# Fitting a helical minibinder to an aromatic surface with polar edges

Exposed aromatic rings lay beside carboxylates, amides and backbone groups at this site, so a binder had to cover nonpolar surface without leaving polar atoms stripped of water and partners. The target was a DUF1579 domain-containing protein from Herpetosiphon, and the binder had 63 residues. All structures and binding effects were computed, so experiments might show otherwise.

Target sequence: MDAQTHSPDSLLTDLIGQWHGIARTWFDPATVVDESPIQGTFRQIGESRFVLYEYDGTFEGNPLHGAAIYGYNQWTQRFEGVWVDSFHMTTNIMVSTGIPGDSQLNVQGTYLVEGSLPWGWRTTIVVEHADRLTLTCYNRAPDGPETRAIEIQYHRV

Starting binder: GRSVKNNAYAYVQYILDNDDLSGDIARNIKLLERLYEKFKAEEDPDEEFLELIQRAIEKLKSR

Folding the sequences together gives this model.
């Protein structure tokens, strides 16, 4: 697939399906602290242009579950997302936005940490082949560097 | 850095807040002990966070 065939709608529809994979989690850049199986689905919400992502996995044997809604806002020309996760997010709901003209799903938002300025969180989803995608999350302390926090390597079922 | 500590904080807090833990207790204790040593070795250790880690370890050991 050439990059020139990637419209916002095709980038979202290419995600549709059932996926199994391995999630890797970092608490610091040098060390994978968990590597566990994960399964997820991306599906169209009804006849809309929104895609619902739902997943189930574990972290050190503790179950985790999450969901996100992704779409493309034609008025701002940006991808947008909303994300929840029973383990990584506790009770936060994160709203994230992309950059105008992006050629891939790449959205960022902020979340609250007690006693701190808001932290940053960025998610990218890249369909490498029809049957392979990589979902990556990056974490950023206020005024600090961005570091990889989660990477999921998915295969289509 | 600080992003690493935040992720570790969320994990420690998850252990402390969850009374029905289904994870592998021994694996989680080993990870918490590793985190304790890592953060204790920092130039200016966060003693409050170290106490949280120790409480999480003690909670799991009591199970």
């Amino acid at each position: 697939m050439d990059a020139q065939t990637h419209s916002p709608d095709s980038l979202l529809t290419d995600l549709i399906g059932q996926w199994h994979g391995i999630a890797r989690t970092w608490f610091d850049p040098a060390t994978v602290v968990d590597e566990s199986p994960i399964q997820g689905t991306f599906r169209q919400i009804g006849e809309s242009r929104f895609v619902l992502y739902e997943y189930d996995g574990t972290f050190e044997g503790n179950p985790l579950h999450g969901a996100a809604i992704y779409g493309y806002n034609q008025w701002t020309q940006r991808f947008e997302g909303v994300w929840v996760d029973s383990f990584h997010m506790t009770t936060n709901i994160m709203v994230s936005t992309g950059i105008p003209g992006d050629s891939q799903l790449n959205v960022q938002g902020t979340y609250l940490v007690e006693g701190s300025l808001p932290w940053g969180w960025r998610t990218t989803i890249v369909v490498e082949h029809a049957d392979r995608l990589t979902l990556t999350c990056y974490n950023r302390a206020p005024d600090g560097p961005e570091t990889r926090a989660i990477e999921i390597q998915y295969h289509r079922v | 850095g600080r992003s690493v500590k935040n992720n570790a904080y969320a994990y420690v807090q998850y252990i402390l807040d969850n009374d029905d833990l289904s994870g592998d207790i021994a694996r989680n204790i080993k990870l918490l002990e590793r985190l304790y040593e890592k953060f204790k070795a920092e130039e200016d250790p966060d003693e409050e966070f170290l106490e949280l880690i120790q409480r999480a370890i003690e909670k799991l050991k009591s199970r």

Each mutant was built on, and compared with, the best design so far, called the working design.

## The first helix and its leading loop

Introducing N7L into the binder left its predicted affinity about unchanged. Asn7, in the first helix, had touched target Phe27 and hydrogen-bonded to target Asn139 and the Trp26 backbone. Leucine lost those bonds but lay against target Phe27 and Trp121, apparently an even trade. Asparagine stayed.

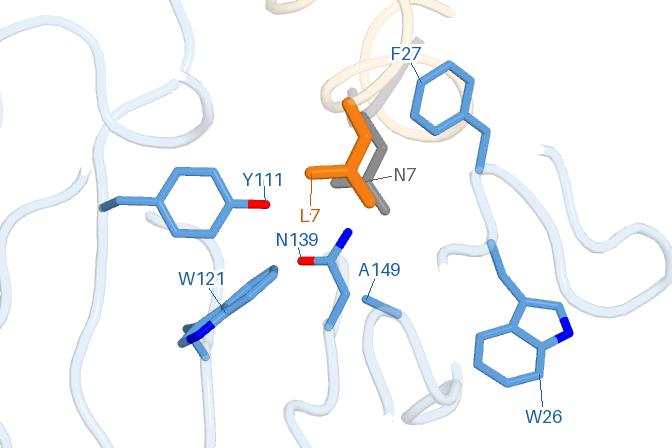
N7L near target Trp26, Phe27, Trp121 and Asn139, with the old side chain gray, the new one orange and target residues blue. Each close-up shows one of several predicted models, with close polar atoms joined by dashes; the description keeps to bonds found in a majority of the models.

With Y11M, modelled binding worsened. The binder's Tyr11, also in the first helix, had nestled among target Phe27, Phe59 and Phe87. The mutant could not be placed reliably, but flexible methionine was probably a poor substitute for a flat ring there.

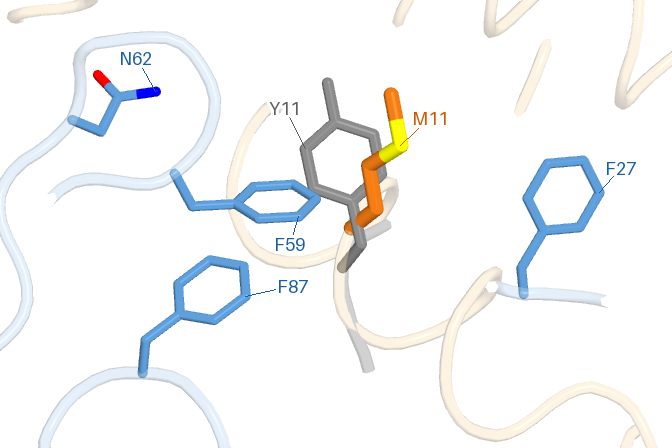
Y11M with target Phe27, Phe59 and Phe87.

In the V4K mutant, the binder's predicted hold was essentially unchanged. Val4, in the leading loop, had rested on target Phe27 and Asp28, whereas lysine found no lasting partner. Those contacts seemed to matter little, although valine remained.

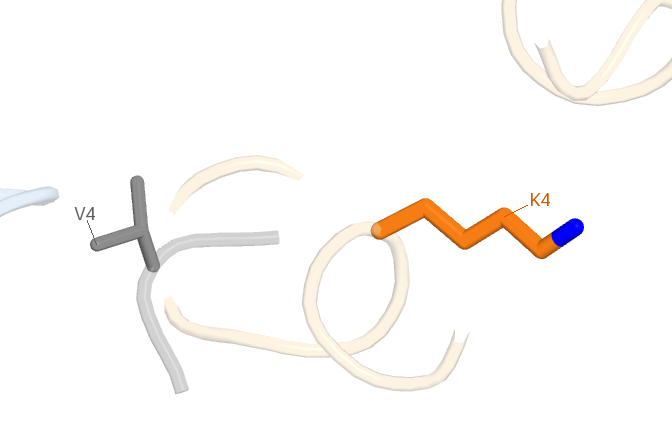
V4K, with the old binder laid onto the new pose and no target residue close enough to draw.

Predicted affinity after Y14W improved. Tyr14, on the first helix, had reached target Asn62 and Phe87. Tryptophan kept both and added Phe59, Pro63 and Leu64, while binder Leu21 settled against target Asn62. The larger ring plausibly covered more nonpolar surface, and this mutant became the working design.

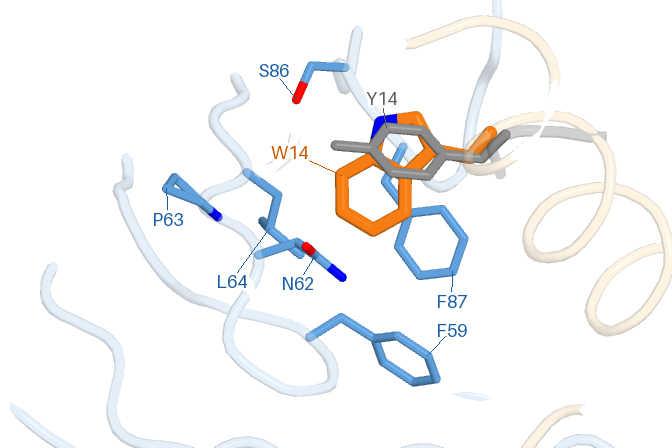
Y14W with target Phe59, Asn62, Pro63, Leu64 and Phe87.

## The flanking loops and neighboring helix positions

Here S22Y/K38Y sharply lowered computed binding. Binder loop residue Ser22 had only grazed target Gly61, Asn62 and Pro63, while second-helix Lys38 had formed a salt bridge with target Asp28. No dependable pose emerged, and added bulk could not be separated from lost charge as the cause.

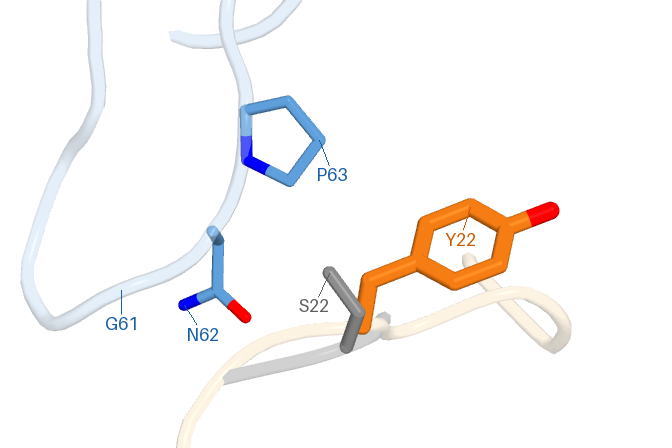
S22Y with target Gly61, Asn62 and Pro63.

The verdict on K5L/N6I was greatly reduced predicted binding. Loop residue Lys5 had brushed target Trp119, and leucine instead met Phe27. The binder's Asn6 had contacted target Tyr111, Val113 and Trp119, hydrogen-bonding to the tyrosine; isoleucine retained only packing with Tyr111. Binder Trp14 also lost target Phe59 and Leu64. Neither substitution could be blamed alone.

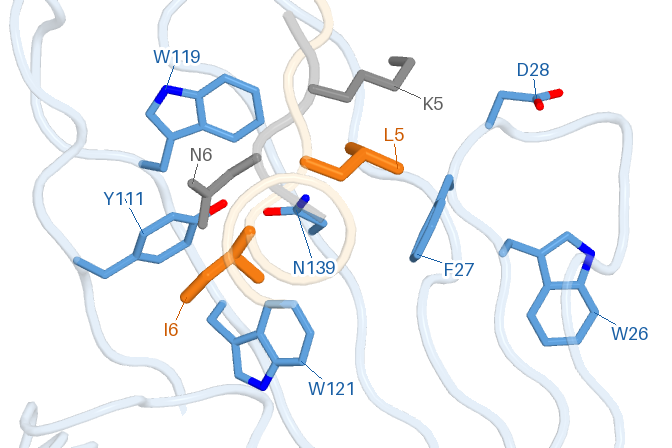
K5L/N6I with target Phe27, Tyr111 and Trp119.

Introducing A10R/L21F decreased predicted affinity. First-helix Ala10 had scarcely reached target Phe87 and Thr90, whereas arginine met Tyr111 and hydrogen-bonded to the His88 backbone. In the binder's loop, Phe21 touched target Asn62 as leucine had. Binder Trp14, however, lost target Phe59, Pro63 and Leu64, which may have outweighed the gains.

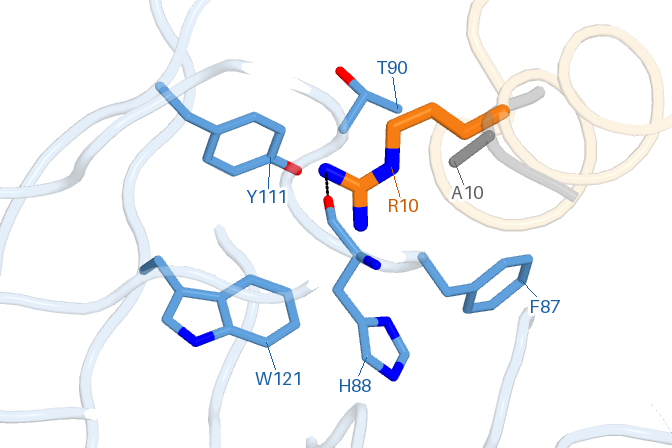
A10R with target Phe87, His88, Thr90 and Tyr111.

## The phenylalanine cluster and the second helix

With Y11W, modelled binding worsened severely, and no trustworthy pose remained. Tryptophan may have been too large, or unsuitably shaped, for the space that binder Tyr11 occupied among the target's three phenylalanines.

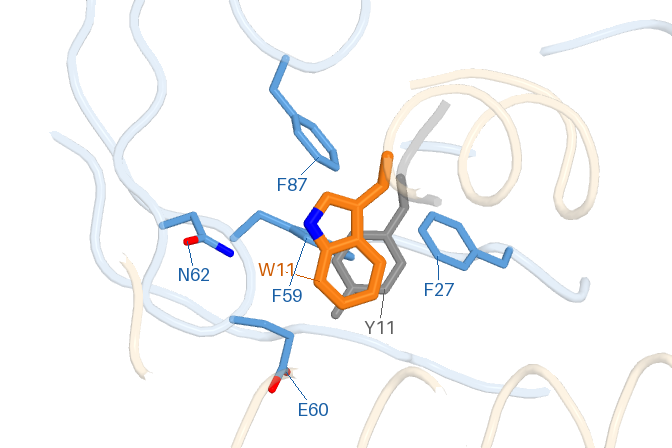
Y11W with target Phe27, Phe59 and Phe87.

In the R27Y mutant, the predicted hold was far weaker. Arg27, on the binder's second helix, had formed salt bridges with target Asp34 and Glu60. The mutant's placement was uncertain, but a neutral ring presumably could not replace a positive charge beside two carboxylates.

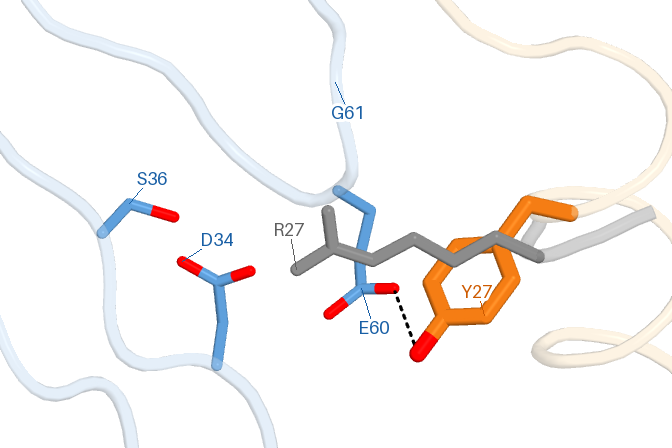
R27Y with target Asp34 and Glu60.

Computed affinity after Y11F was reduced. Phenylalanine touched target Phe27, Phe59 and Phe87 just as tyrosine had, so the contacts did not explain the loss. The hydroxyl seemed to matter despite having no evident partner on the target.

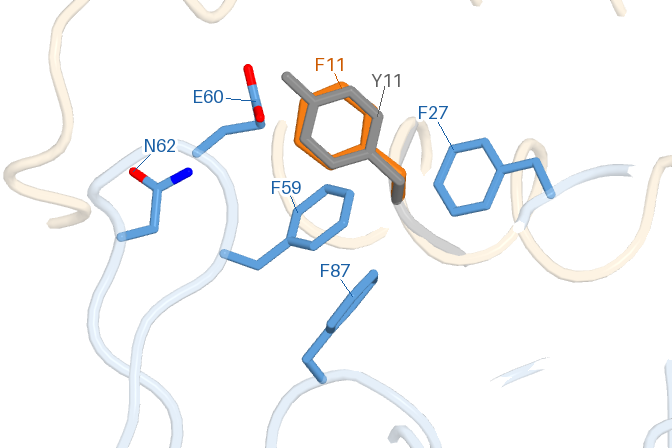
Y11F with target Phe27, Phe59 and Phe87.

Here N28S lowered predicted binding steeply and left the pose unresolved. From the second helix, binder Asn28 had hydrogen-bonded to target Asn62 and the Glu60 backbone. An amide can donate and accept through separate atoms, and the shorter serine probably could not span both partners.

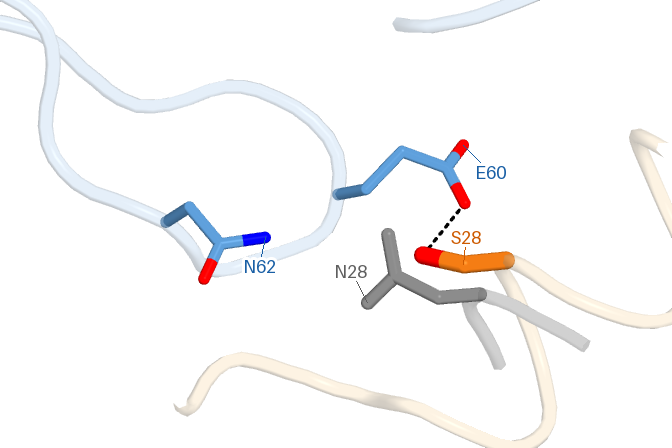
N28S with target Glu60 and Asn62.

The verdict on L31E was much poorer modelled binding, again without a reliable pose. Second-helix Leu31 had lain against target Phe59 and Glu60. Glutamate would bring negative charge beside a nonpolar ring and another acid, likely incurring both desolvation and repulsion.

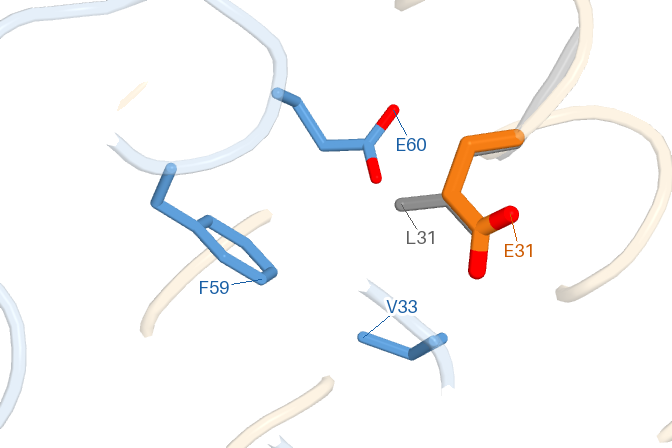
L31E with target Val33, Phe59 and Glu60.

## Along the first helix and its adjoining loops

Introducing I15Y decreased expected affinity. Binder Ile15 had only skimmed target Asn62, and tyrosine did no more at Phe59, but the pose shifted. Binder Tyr9 gained target Val113, and binder Tyr11 gained target Thr25 and a hydrogen bond to His88. Meanwhile binder Trp14 lost target Phe59, Asn62 and Pro63, suggesting that the extra bulk had dislodged a useful neighbor.

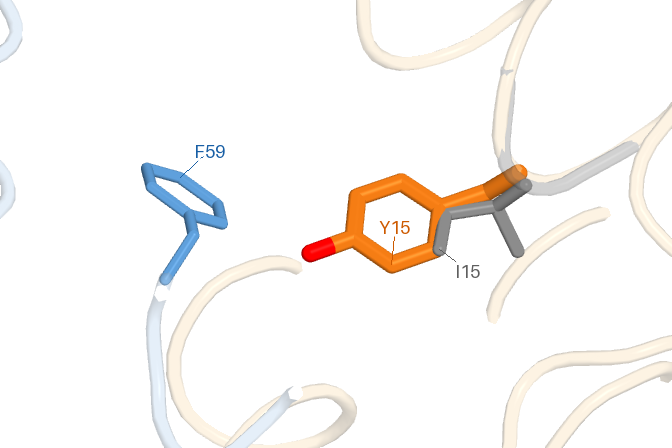
I15Y near target Phe59, with the old binder laid onto the new pose.

With N6P/A10I, predicted binding improved. Proline, often tolerated near a helix's start, gave up Asn6's hydrogen bond but still met target Tyr111, Val113 and Trp119. Isoleucine pressed against target Phe87 and Thr90, which alanine had hardly reached. Binder Trp14 lost target Pro63, and binder Lys38 its packing with target Asp28. Better nonpolar filling was a plausible explanation, though neither substitution was tested alone. Both joined Trp14 in the working design.

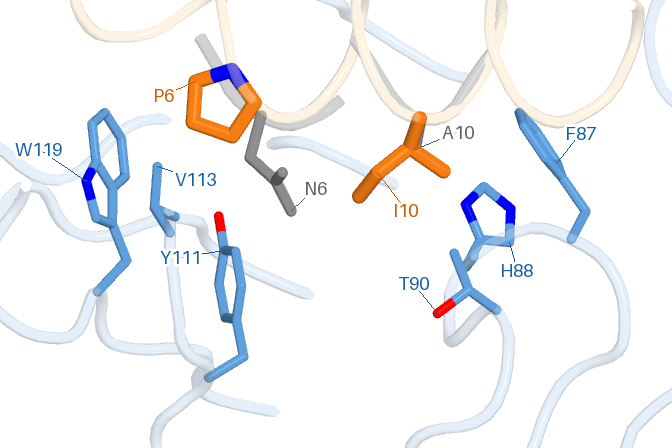
N6P/A10I with target Phe87, Thr90, Tyr111, Val113 and Trp119.

In the V4K/W14Y mutant, the computed hold was weaker. Lys4 exchanged valine's contacts with target Phe27 and Asp28 for a glancing one with Trp119, and binder Tyr14 kept target Asn62 and Phe87 but missed Phe59 and Leu64. Binder Ile10 and Leu21 lost target Phe87 and Asn62, respectively, although binder Arg2 gained a salt bridge to target Glu114. The earlier single substitutions pointed to losing tryptophan as the likelier cause.

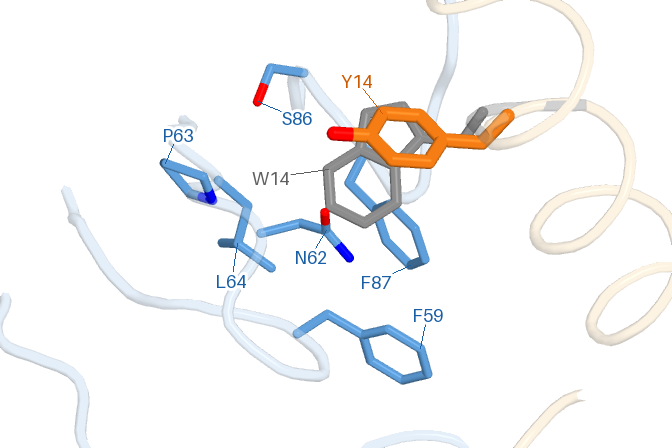
W14Y with target Phe59, Asn62, Leu64 and Phe87.

Predicted affinity after N7R improved. In the working design, Asn7 had touched only target Phe27. Arginine added target Tyr111, Trp121 and Asn139, with hydrogen bonds to Tyr111 and the His88 backbone, while binder Tyr9 gained one to target Glu114. Unlike leucine earlier, arginine combined a long packing surface with a hydrogen-bonding tip, which probably suited this mixed pocket. It was carried forward.

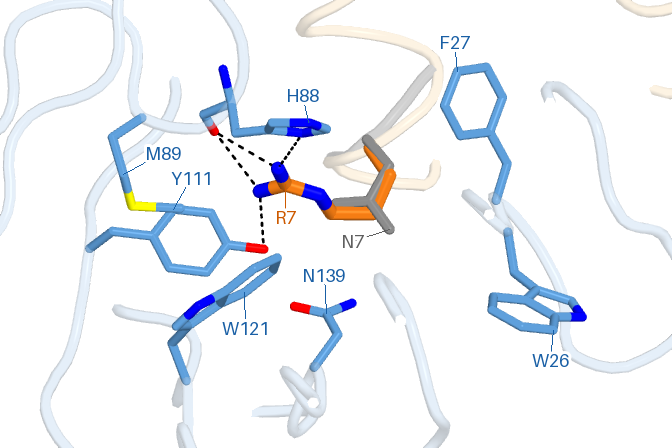
N7R with target Phe27, His88, Tyr111, Trp121 and Asn139.

Here G23Q kept modelled binding roughly steady. The backbone of binder loop residue Gly23 had hydrogen-bonded to target Asn62, whereas glutamine merely brushed Gly61 and Asn62. That bond appeared dispensable, but glycine stayed.

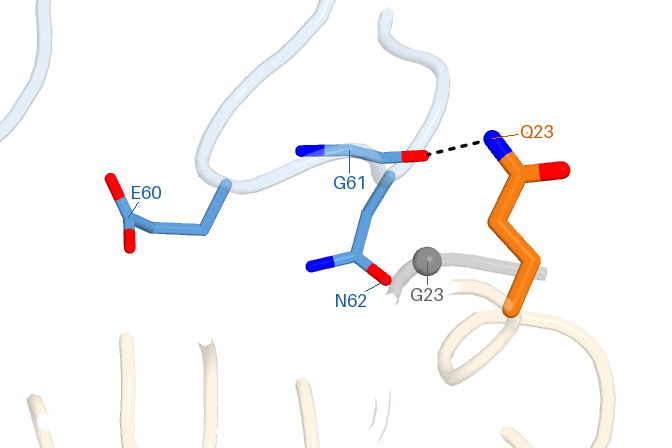
G23Q with target Glu60, Gly61 and Asn62.

The verdict on I10Q was reduced predicted binding. Binder Ile10 had covered target Phe87, Thr90, Tyr111 and Val113; glutamine instead hydrogen-bonded to the His88 backbone. Binder Pro6 gained target Val113, but the binder's Arg7 and Tyr9 lost their hydrogen bonds to the target. Glutamine may have both sacrificed packing and competed with arginine for target His88.

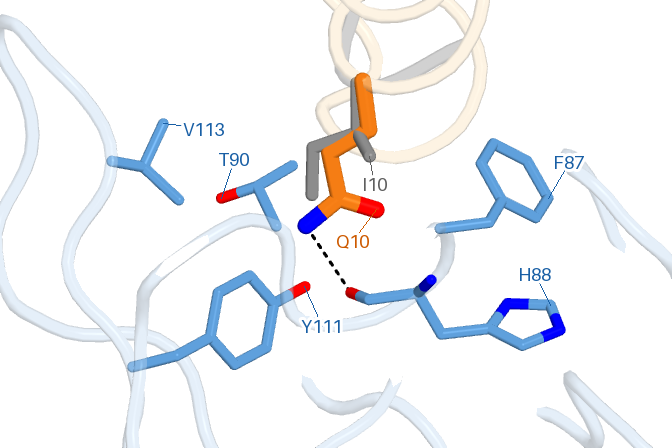
I10Q with target Phe87, His88, Thr90, Tyr111 and Val113.

## The whole interface

The best design carried N6P/N7R/A10I/Y14W and was predicted to bind far better than the start, with a confidently modelled interface.

Final binder: GRSVKPRAYIYVQWILDNDDLSGDIARNIKLLERLYEKFKAEEDPDEEFLELIQRAIEKLKSR

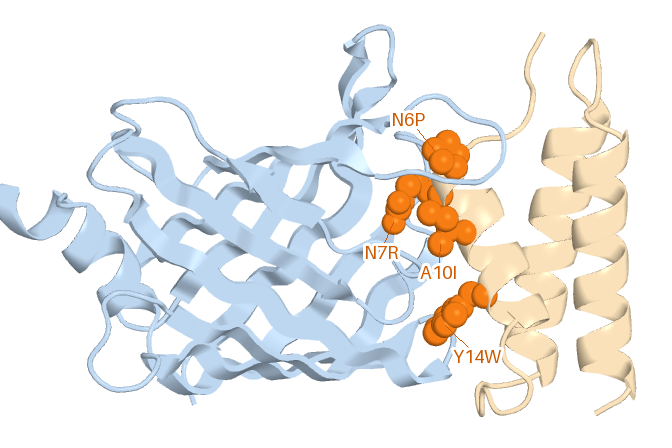
The final complex, with the target pale blue, the binder pale orange and side chains that differ from the start as orange spheres.

On the binder's first helix, the predictions favored tyrosine at 11 among the target's phenylalanines, tryptophan at 14 reaching target Phe59 and Leu64, and arginine at 7 for combined packing and hydrogen bonding. They also favored nonpolar isoleucine at 10, adopted together with proline at 6. On the second helix, they favored a positive charge at 27 facing target Asp34 and Glu60, an amide at 28, and a nonpolar side chain at 31. Binder positions 4 and 23 tolerated the substitutions tried.

The predictions disfavored replacing binder Tyr11 even with another aromatic, a long polar side chain at 10, added bulk at 15, and an acid at 31. New hydrogen bonds did not rescue mutants in which the binder's Ile10 or Trp14 lost much of its packing.